# Substitutions in a minibinder against the E subunit of NADH-quinone oxidoreductase

The starting design was a 93-residue minibinder, modelled with its first and fourth helices against a largely helical patch on the E subunit of a bacterial NADH-quinone oxidoreductase. All structures and binding effects were computed, not measured.

Target sequence: MNSFKYTSENEIKFQEYVSRYPKIDSCMLPALWLVQEQEGWVSPEAMVYVADRLGKTPIQVYEVATFYTMFNLKPIGKYHIELCKTVSCMVCGAKELKQYIKDVLGLESGQTSADGLFTFTEVECQGACGDAPMIALNNVYHGKLTKEKLEKIIWECKNAN

Starting design: GNGGEDSHMSKEESRRDLFRVLKMLLKRTEDKEIRRLIREMMRALRKGEKVSPKVMEKALRLLEKAAKSSKDPTFKTLTGLFKYAIKRVKAQQ

This is the structural model for those sequences.
């Protein structure tokens, strides 16, 4: 049975959100974000769970999760590489990093590698353009990247398994 | 399962939730048999009748098979929600 449940840490955060916001409806996005931080994506099982926790129906949760493009609606790999595609980042070398990812991992944006290890997505600027080009790897930022630094990061991910 | 015995959804809410999932699935599949089963369930729901467990189970098998090969993440998600929706309706009717 593939039951979703918040980890102990995320349960604490969930309770804090519920106590902080005046209306339970305002907790929908934070609750879904906790799911995504924990699992990397928002599964139907997780939508049902969030619905139960917030006194909503699963379809109401679905409507929110599909309206906002920041939520991943399909499973992702163990390592999620998010590359900034904003013009300033592309001028600073992000295009070369994108090509490197395609050459080495065989991934276009939105794809997961055949071994299930990596998922690559292109994202809009996340407010750290001074360190361009940059990626987020499982929400940890790596700035001022070169092809060589990215190669090392990928090698480390492959060999950690 | 999910939420277990403390589920907040009444029988009427569960049937309405299933109806909405079915309506959305109908817009996202061209499979004639799947569409027929969806319409049959929707008709029973509208009339306040019991939704046939055999129809629900057959629809789930076909939807899961179609979702496996589908590139549409929305169709996959709705199929998953359908699975939980019929569990709830079956338990309550």
């Amino acid at each position: 049975m593939n039951s979703f449940k918040y980890t102990s840490e995320n349960e604490i955060k969930f309770q804090e959100y519920v106590s902080r916001y005046p209306k339970i409806d305002s907790c929908m996005l934070p609750a879904l974000w906790l799911v995504q931080e924990q699992e990397g994506w928002v599964s139907p099982e997780a939508m049902v769970y969030v619905a139960d926790r917030l006194g909503k129906t699963p379809i109401q949760v679905y409507e929110v999760a599909t309206f906002y493009t920041m939520f991943n609606l399909k499973p992702i790999g163990k390592y999620h590489i998010e590359l900034c595609k904003t013009v300033s980042c592309m001028v600073c070398g992000a295009k070369e990093l994108k090509q490197y990812i395609k050459d080495v991992l065989g991934l276009e944006s939105g794809q997961t590698s055949a071994d299930g290890l990596f998922t690559f997505t292109e994202v809009e600027c996340q407010g750290a353009c001074g360190d361009a080009p940059m990626i987020a790897l499982n929400n940890v930022y790596h700035g001022k990247l070169t092809k060589e630094k990215l190669e090392k990061i990928i090698w480390e991910c492959k060999n950690a398994n | 399962g999910n939420g277990g015995e403390d589920s907040h959804m009444s029988k009427e809410e569960s049937r309405r939730d299933l109806f909405r999932v079915l309506k959305m699935l109908l817009k996202r599949t061209e499979d004639k048999e799947i569409r027929r089963l969806i319409r049959e369930m929707m008709r029973a729901l509208r009339k306040g009748e019991k939704v046939s467990p055999k129809v629900m189970e057959k629809a789930l098998r076909l939807l899961e098979k179609a979702a496996k090969s589908s590139k549409d993440p929305t169709f996959k998600t709705l199929t998953g929600l359908f699975k939980y929706a019929i569990k709830r309706v079956k338990a309550q009717q």

On binder helix 1, Arg20, Val21 and Met24 gathered around target Ile59. Binder Asp17 hydrogen-bonded to that residue's backbone, and Arg20 formed a salt bridge with target Glu63. On helix 4, Thr74, Thr77, Leu78 and Leu81 lay against target Tyr62, while binder Tyr84 reached target Glu45 and Val48. His8 and Met9 added contacts from the binder's N-terminal loop. Each design below was compared with its parent, the best design up to that point.

1. The predicted affinity conferred by Thr77Asn trailed that of the parent. In helix 4, threonine had rested against target Met47 and Tyr62, whereas the variant could not be placed reliably. Asparagine is more polar and lacks threonine's methyl group, so it probably suited these hydrophobic neighbours less well.

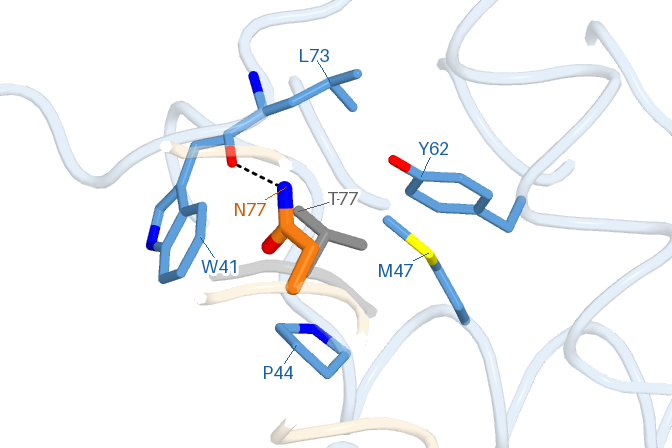
Thr77Asn, with the old side chain in gray, the new one in orange and target residues, including Met47 and Tyr62, in blue. These views use one predicted model apiece and draw its polar contacts as dashes; the text counts only contacts that most of the models share.

2. Asn2Tyr + Leu81Ser was predicted to reduce binding. Asn2, in the loop, had no consistent partner, but Leu81 in helix 4 had touched target Pro44, Met47 and Tyr62. Replacing that leucine with a small polar residue was the likelier cause, although the substitutions were not separated and the variant's pose was uncertain.

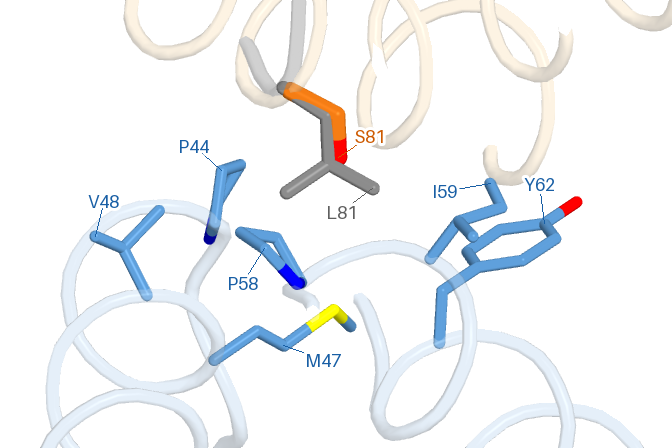
Leu81Ser, overlaid on the parent's pose near target Pro44, Met47 and Tyr62.

3. With the parent as the baseline, Arg20Pro lowered the modelled affinity. Arginine had both leaned on target Ile59 and paired with target Glu63. No dependable pose emerged, but proline carries no charge and cannot donate a backbone hydrogen bond, so it may have disturbed helix 1 as well as removing the salt bridge.

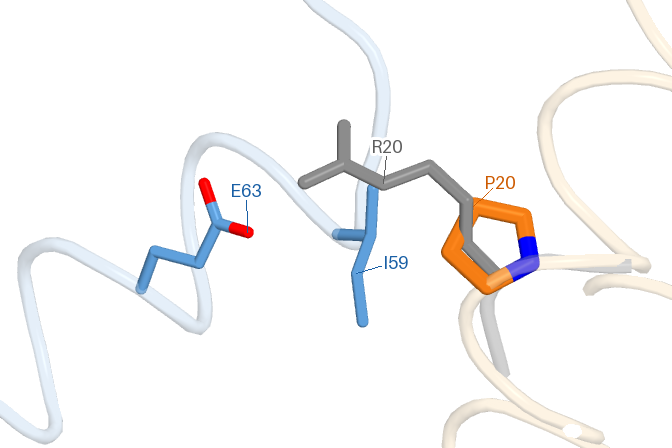
Arg20Pro, overlaid on the parent's pose beside target Ile59 and Glu63.

4. The computed affinity with Leu81Phe fell short of the parent's. Phenylalanine kept the position hydrophobic, yet the binder had no well-defined placement. A larger, rigid ring may have fitted poorly where leucine had sat among target Pro44, Met47 and Tyr62.

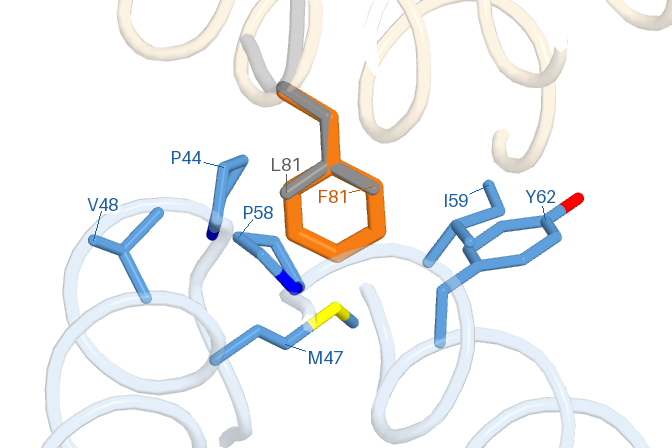
Leu81Phe, superimposed on the parent's pose among target Pro44, Met47 and Tyr62.

5. For Met9Leu, the prediction was weaker binding. The loop methionine had lain across target Thr57 and Pro58, and the leucine's contacts could not be established. A shorter, branched side chain perhaps followed this surface less easily than flexible methionine.

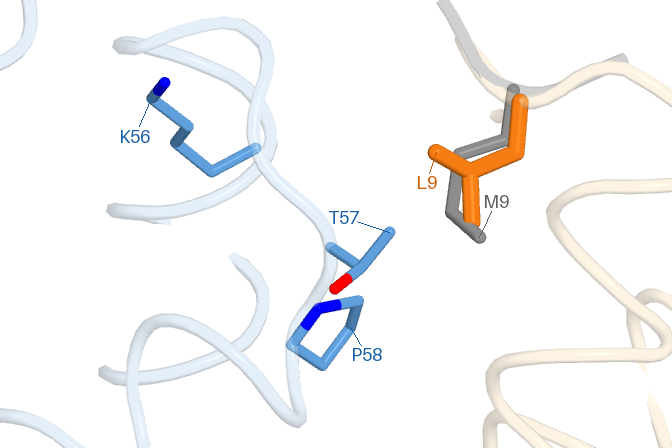
Met9Leu beside target Lys56, Thr57 and Pro58.

6. Relative to the parent, Leu81Ile lowered the expected affinity. Isoleucine matches leucine in volume but branches closer to the backbone. Although the variant gave no trustworthy pose, the result suggested that shape mattered against target Pro44, Met47 and Tyr62.

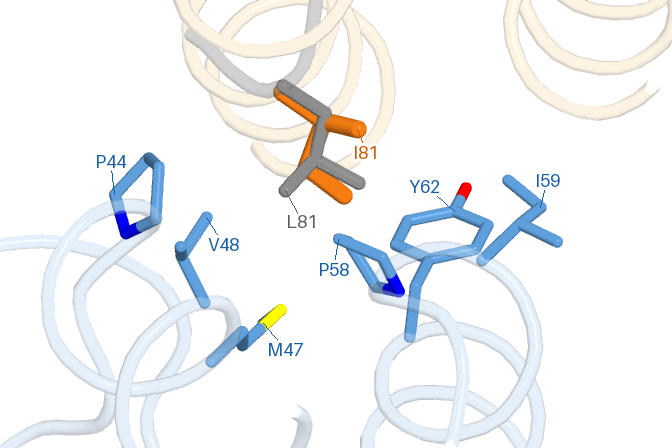
Leu81Ile with target Pro44, Met47, Val48 and Tyr62.

7. The predicted affinity with Asp17Leu was below the parent's. Aspartate in helix 1 had hydrogen-bonded to the backbone of target Ile59, which a leucine side chain cannot do. Loss of this polar anchor plausibly explained why the binder lacked a clear docking position.

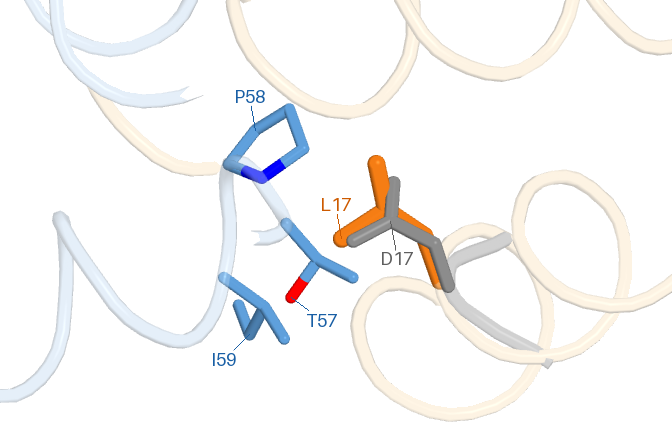
Asp17Leu, overlaid on the parent's pose near target Thr57, Pro58 and Ile59.

8. Asn2His was predicted to leave binding essentially unchanged. Asparagine had made no lasting contact, and histidine only grazed target Asp52. This end of the loop appeared to contribute little, and the substitution was not kept.

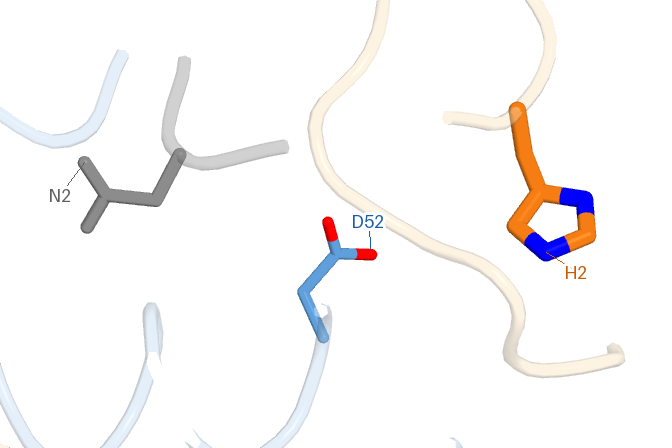
Asn2His near target Asp52, with the parent overlaid on the variant's pose.

9. Against the parent, Leu81Val lowered the computed affinity. The pose was uncertain, but valine is shorter than leucine and less favorable in a helix, and it may not have reached target Pro44, Met47 and Tyr62 together. Leucine had thus outperformed polar, larger, isomeric and smaller replacements.

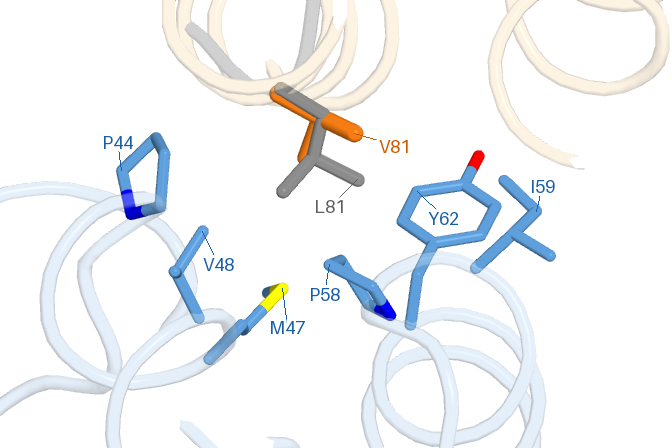
Leu81Val, superimposed on the parent's pose by target Pro44, Met47 and Tyr62.

10. The modelled affinity conferred by Asp17Ile trailed the parent's. Like leucine, isoleucine offered no side-chain acceptor to the backbone of target Ile59, and no reliable complex resulted. Added hydrophobic surface apparently could not repay the lost hydrogen bond.

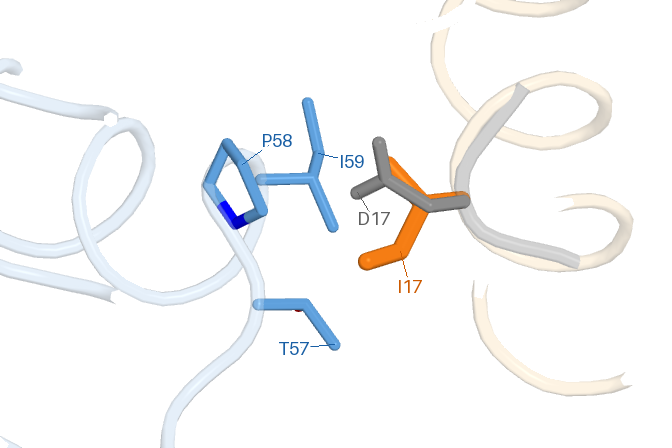
Asp17Ile, overlaid on the parent's pose beside target Thr57, Pro58 and Ile59.

11. Thr77His was expected to reduce binding. Its contacts could not be assigned, but a bulky polar ring probably fitted badly where threonine had met target Met47 and Tyr62. Together with the asparagine result, this pointed to a need for a compact, partly nonpolar side chain.

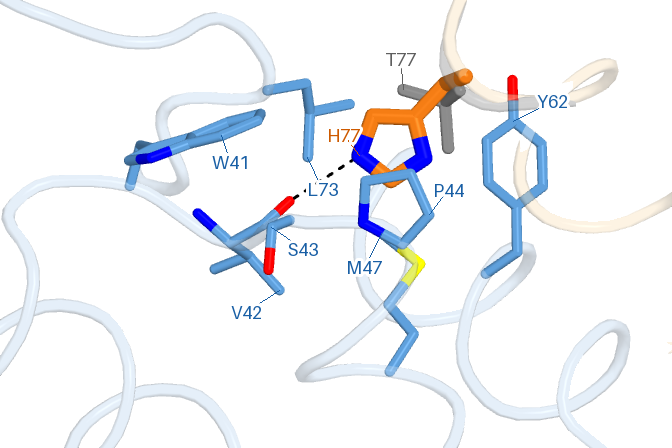
Thr77His among target Trp41, Pro44, Met47 and Tyr62.

12. With the parent as the baseline, Arg20Lys + Gly80Val raised the predicted affinity. In helix 4, glycine had scarcely reached target Pro44, whereas valine packed against it. Lysine stayed on target Ile59 but lacked the salt bridge to target Glu63 in this model. Binder His8 also lost its hydrogen bond to the backbone of target Lys56, and binder Leu81 its contact with target Met47. The new nonpolar packing may have outweighed these losses, but neither substitution was tested alone. Both passed into the new parent.

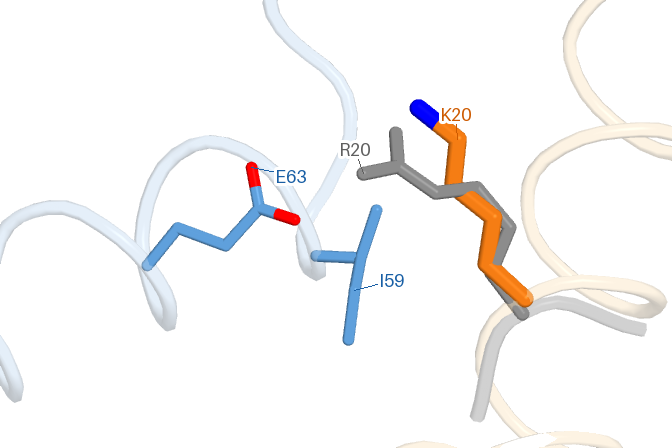
Arg20Lys beside target Ile59 and Glu63.

13. The computed affinity with Asp17Met fell far below the parent's. Aspartate had touched target Thr57 while bonding to the backbone of target Ile59, and the variant had no credible pose. Since flexible methionine also lost ground, the common problem with leucine and isoleucine was more likely the missing carboxylate than branching.

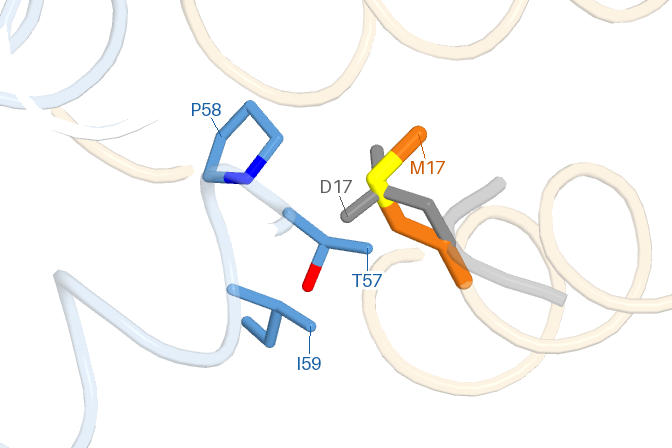
Asp17Met with target Thr57, Pro58 and Ile59.

14. For Glu5Gly, the prediction was about the same binding. The loop glutamate had no regular partner, and glycine merely brushed target Asp52. The side chain seemed dispensable, and the parent was retained.

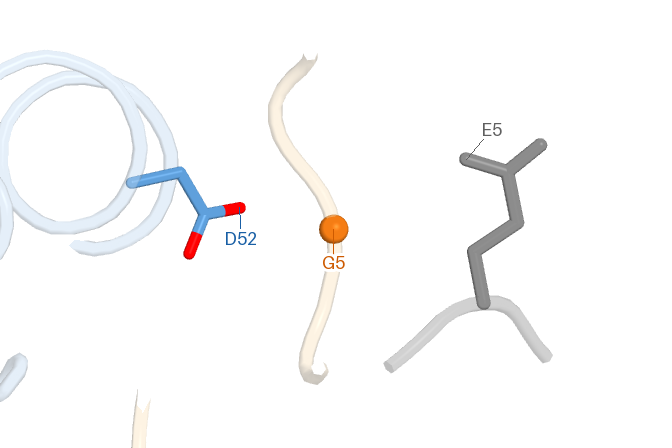
Glu5Gly near target Asp52, with the parent overlaid on the variant's pose.

15. Relative to the parent, Met24Tyr greatly raised the modelled affinity. In the parent's helix 1, methionine had contacted target Ile59 and Tyr62. Tyrosine kept both contacts, packed against target Glu63 and hydrogen-bonded to it. A ring tipped with a hydroxyl probably suited this spot because hydrophobic surface lay next to a carboxylate. This design became the parent.

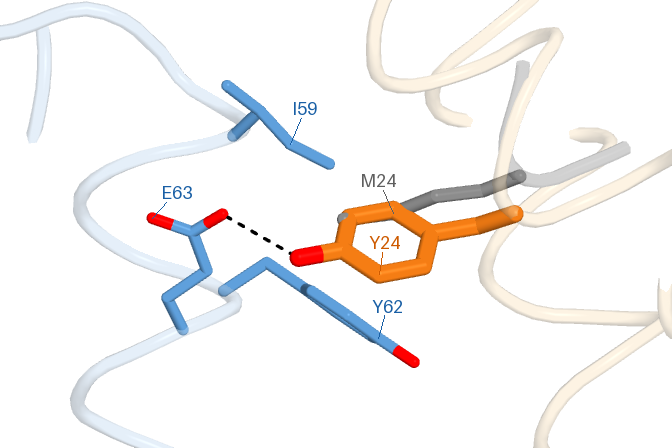
Met24Tyr with target Ile59, Tyr62 and Glu63.

16. The predicted affinity conferred by Glu13Asp roughly equalled the parent's. Either acid in helix 1 made only glancing contact with target Thr57. Binder Tyr84 picked up a contact with target Glu45, to no evident benefit, and the substitution was not carried forward.

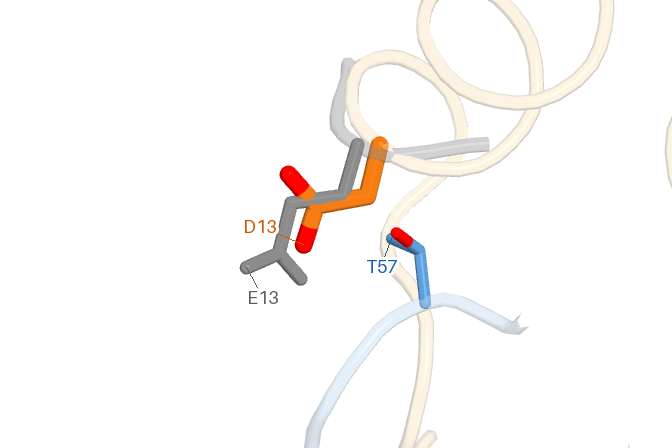
Glu13Asp beside target Thr57.

17. Thr74Arg was predicted to enhance binding. In the parent's helix 4, threonine had only skimmed target Tyr62. Arginine lay against target Thr66 and hydrogen-bonded to its backbone, while binder Pro73 gained a contact with target Leu73. The longer side chain probably helped by bringing a donor within reach of a backbone carbonyl. The substitution was kept.

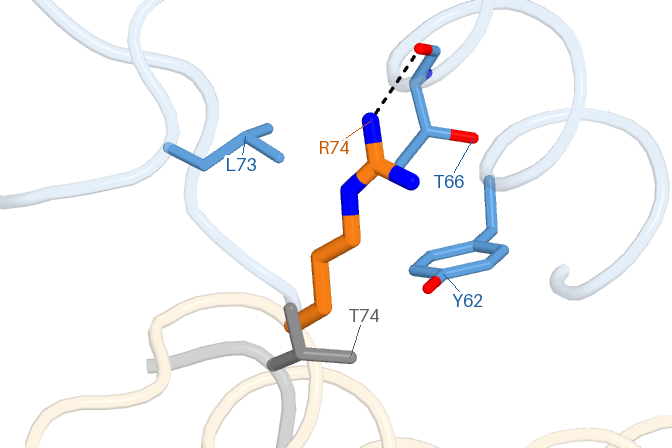
Thr74Arg with target Tyr62, Thr66 and Leu73.

The best design overall carried Arg20Lys + Met24Tyr + Thr74Arg + Gly80Val, and its predicted binding far exceeded that of the start. In its confidently modelled interface, binder Lys20 did form a salt bridge with target Glu63, and binder Arg88 touched target Pro58.

Final design: GNGGEDSHMSKEESRRDLFKVLKYLLKRTEDKEIRRLIREMMRALRKGEKVSPKVMEKALRLLEKAAKSSKDPRFKTLTVLFKYAIKRVKAQQ

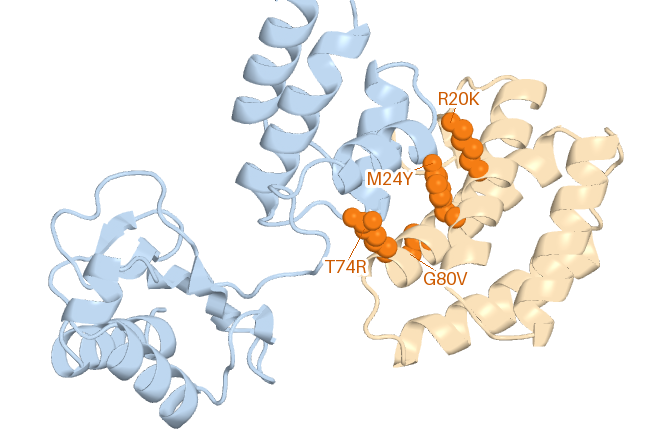
The final complex, with the target in pale blue, the binder in pale orange and the side chains that differ from the start as orange spheres.

The predictions favored a binder that covered target Ile59, Tyr62 and Pro44 with well-fitted side chains and placed hydrogen bonds around them. On binder helix 1, this meant aspartate at 17 for the target backbone, a long basic residue at 20 and tyrosine at 24 for target Glu63. On helix 4, it meant arginine at 74, compact threonine at 77 and leucine at 81, with valine at 80 favored in combination with lysine at 20. Methionine was preferred to leucine at loop position 9, while the changes at 2, 5 and 13 mattered little when made alone. The predictions argued against hydrophobic residues at 17, proline at 20, larger polar residues at 77, and departures from leucine's size and shape at 81.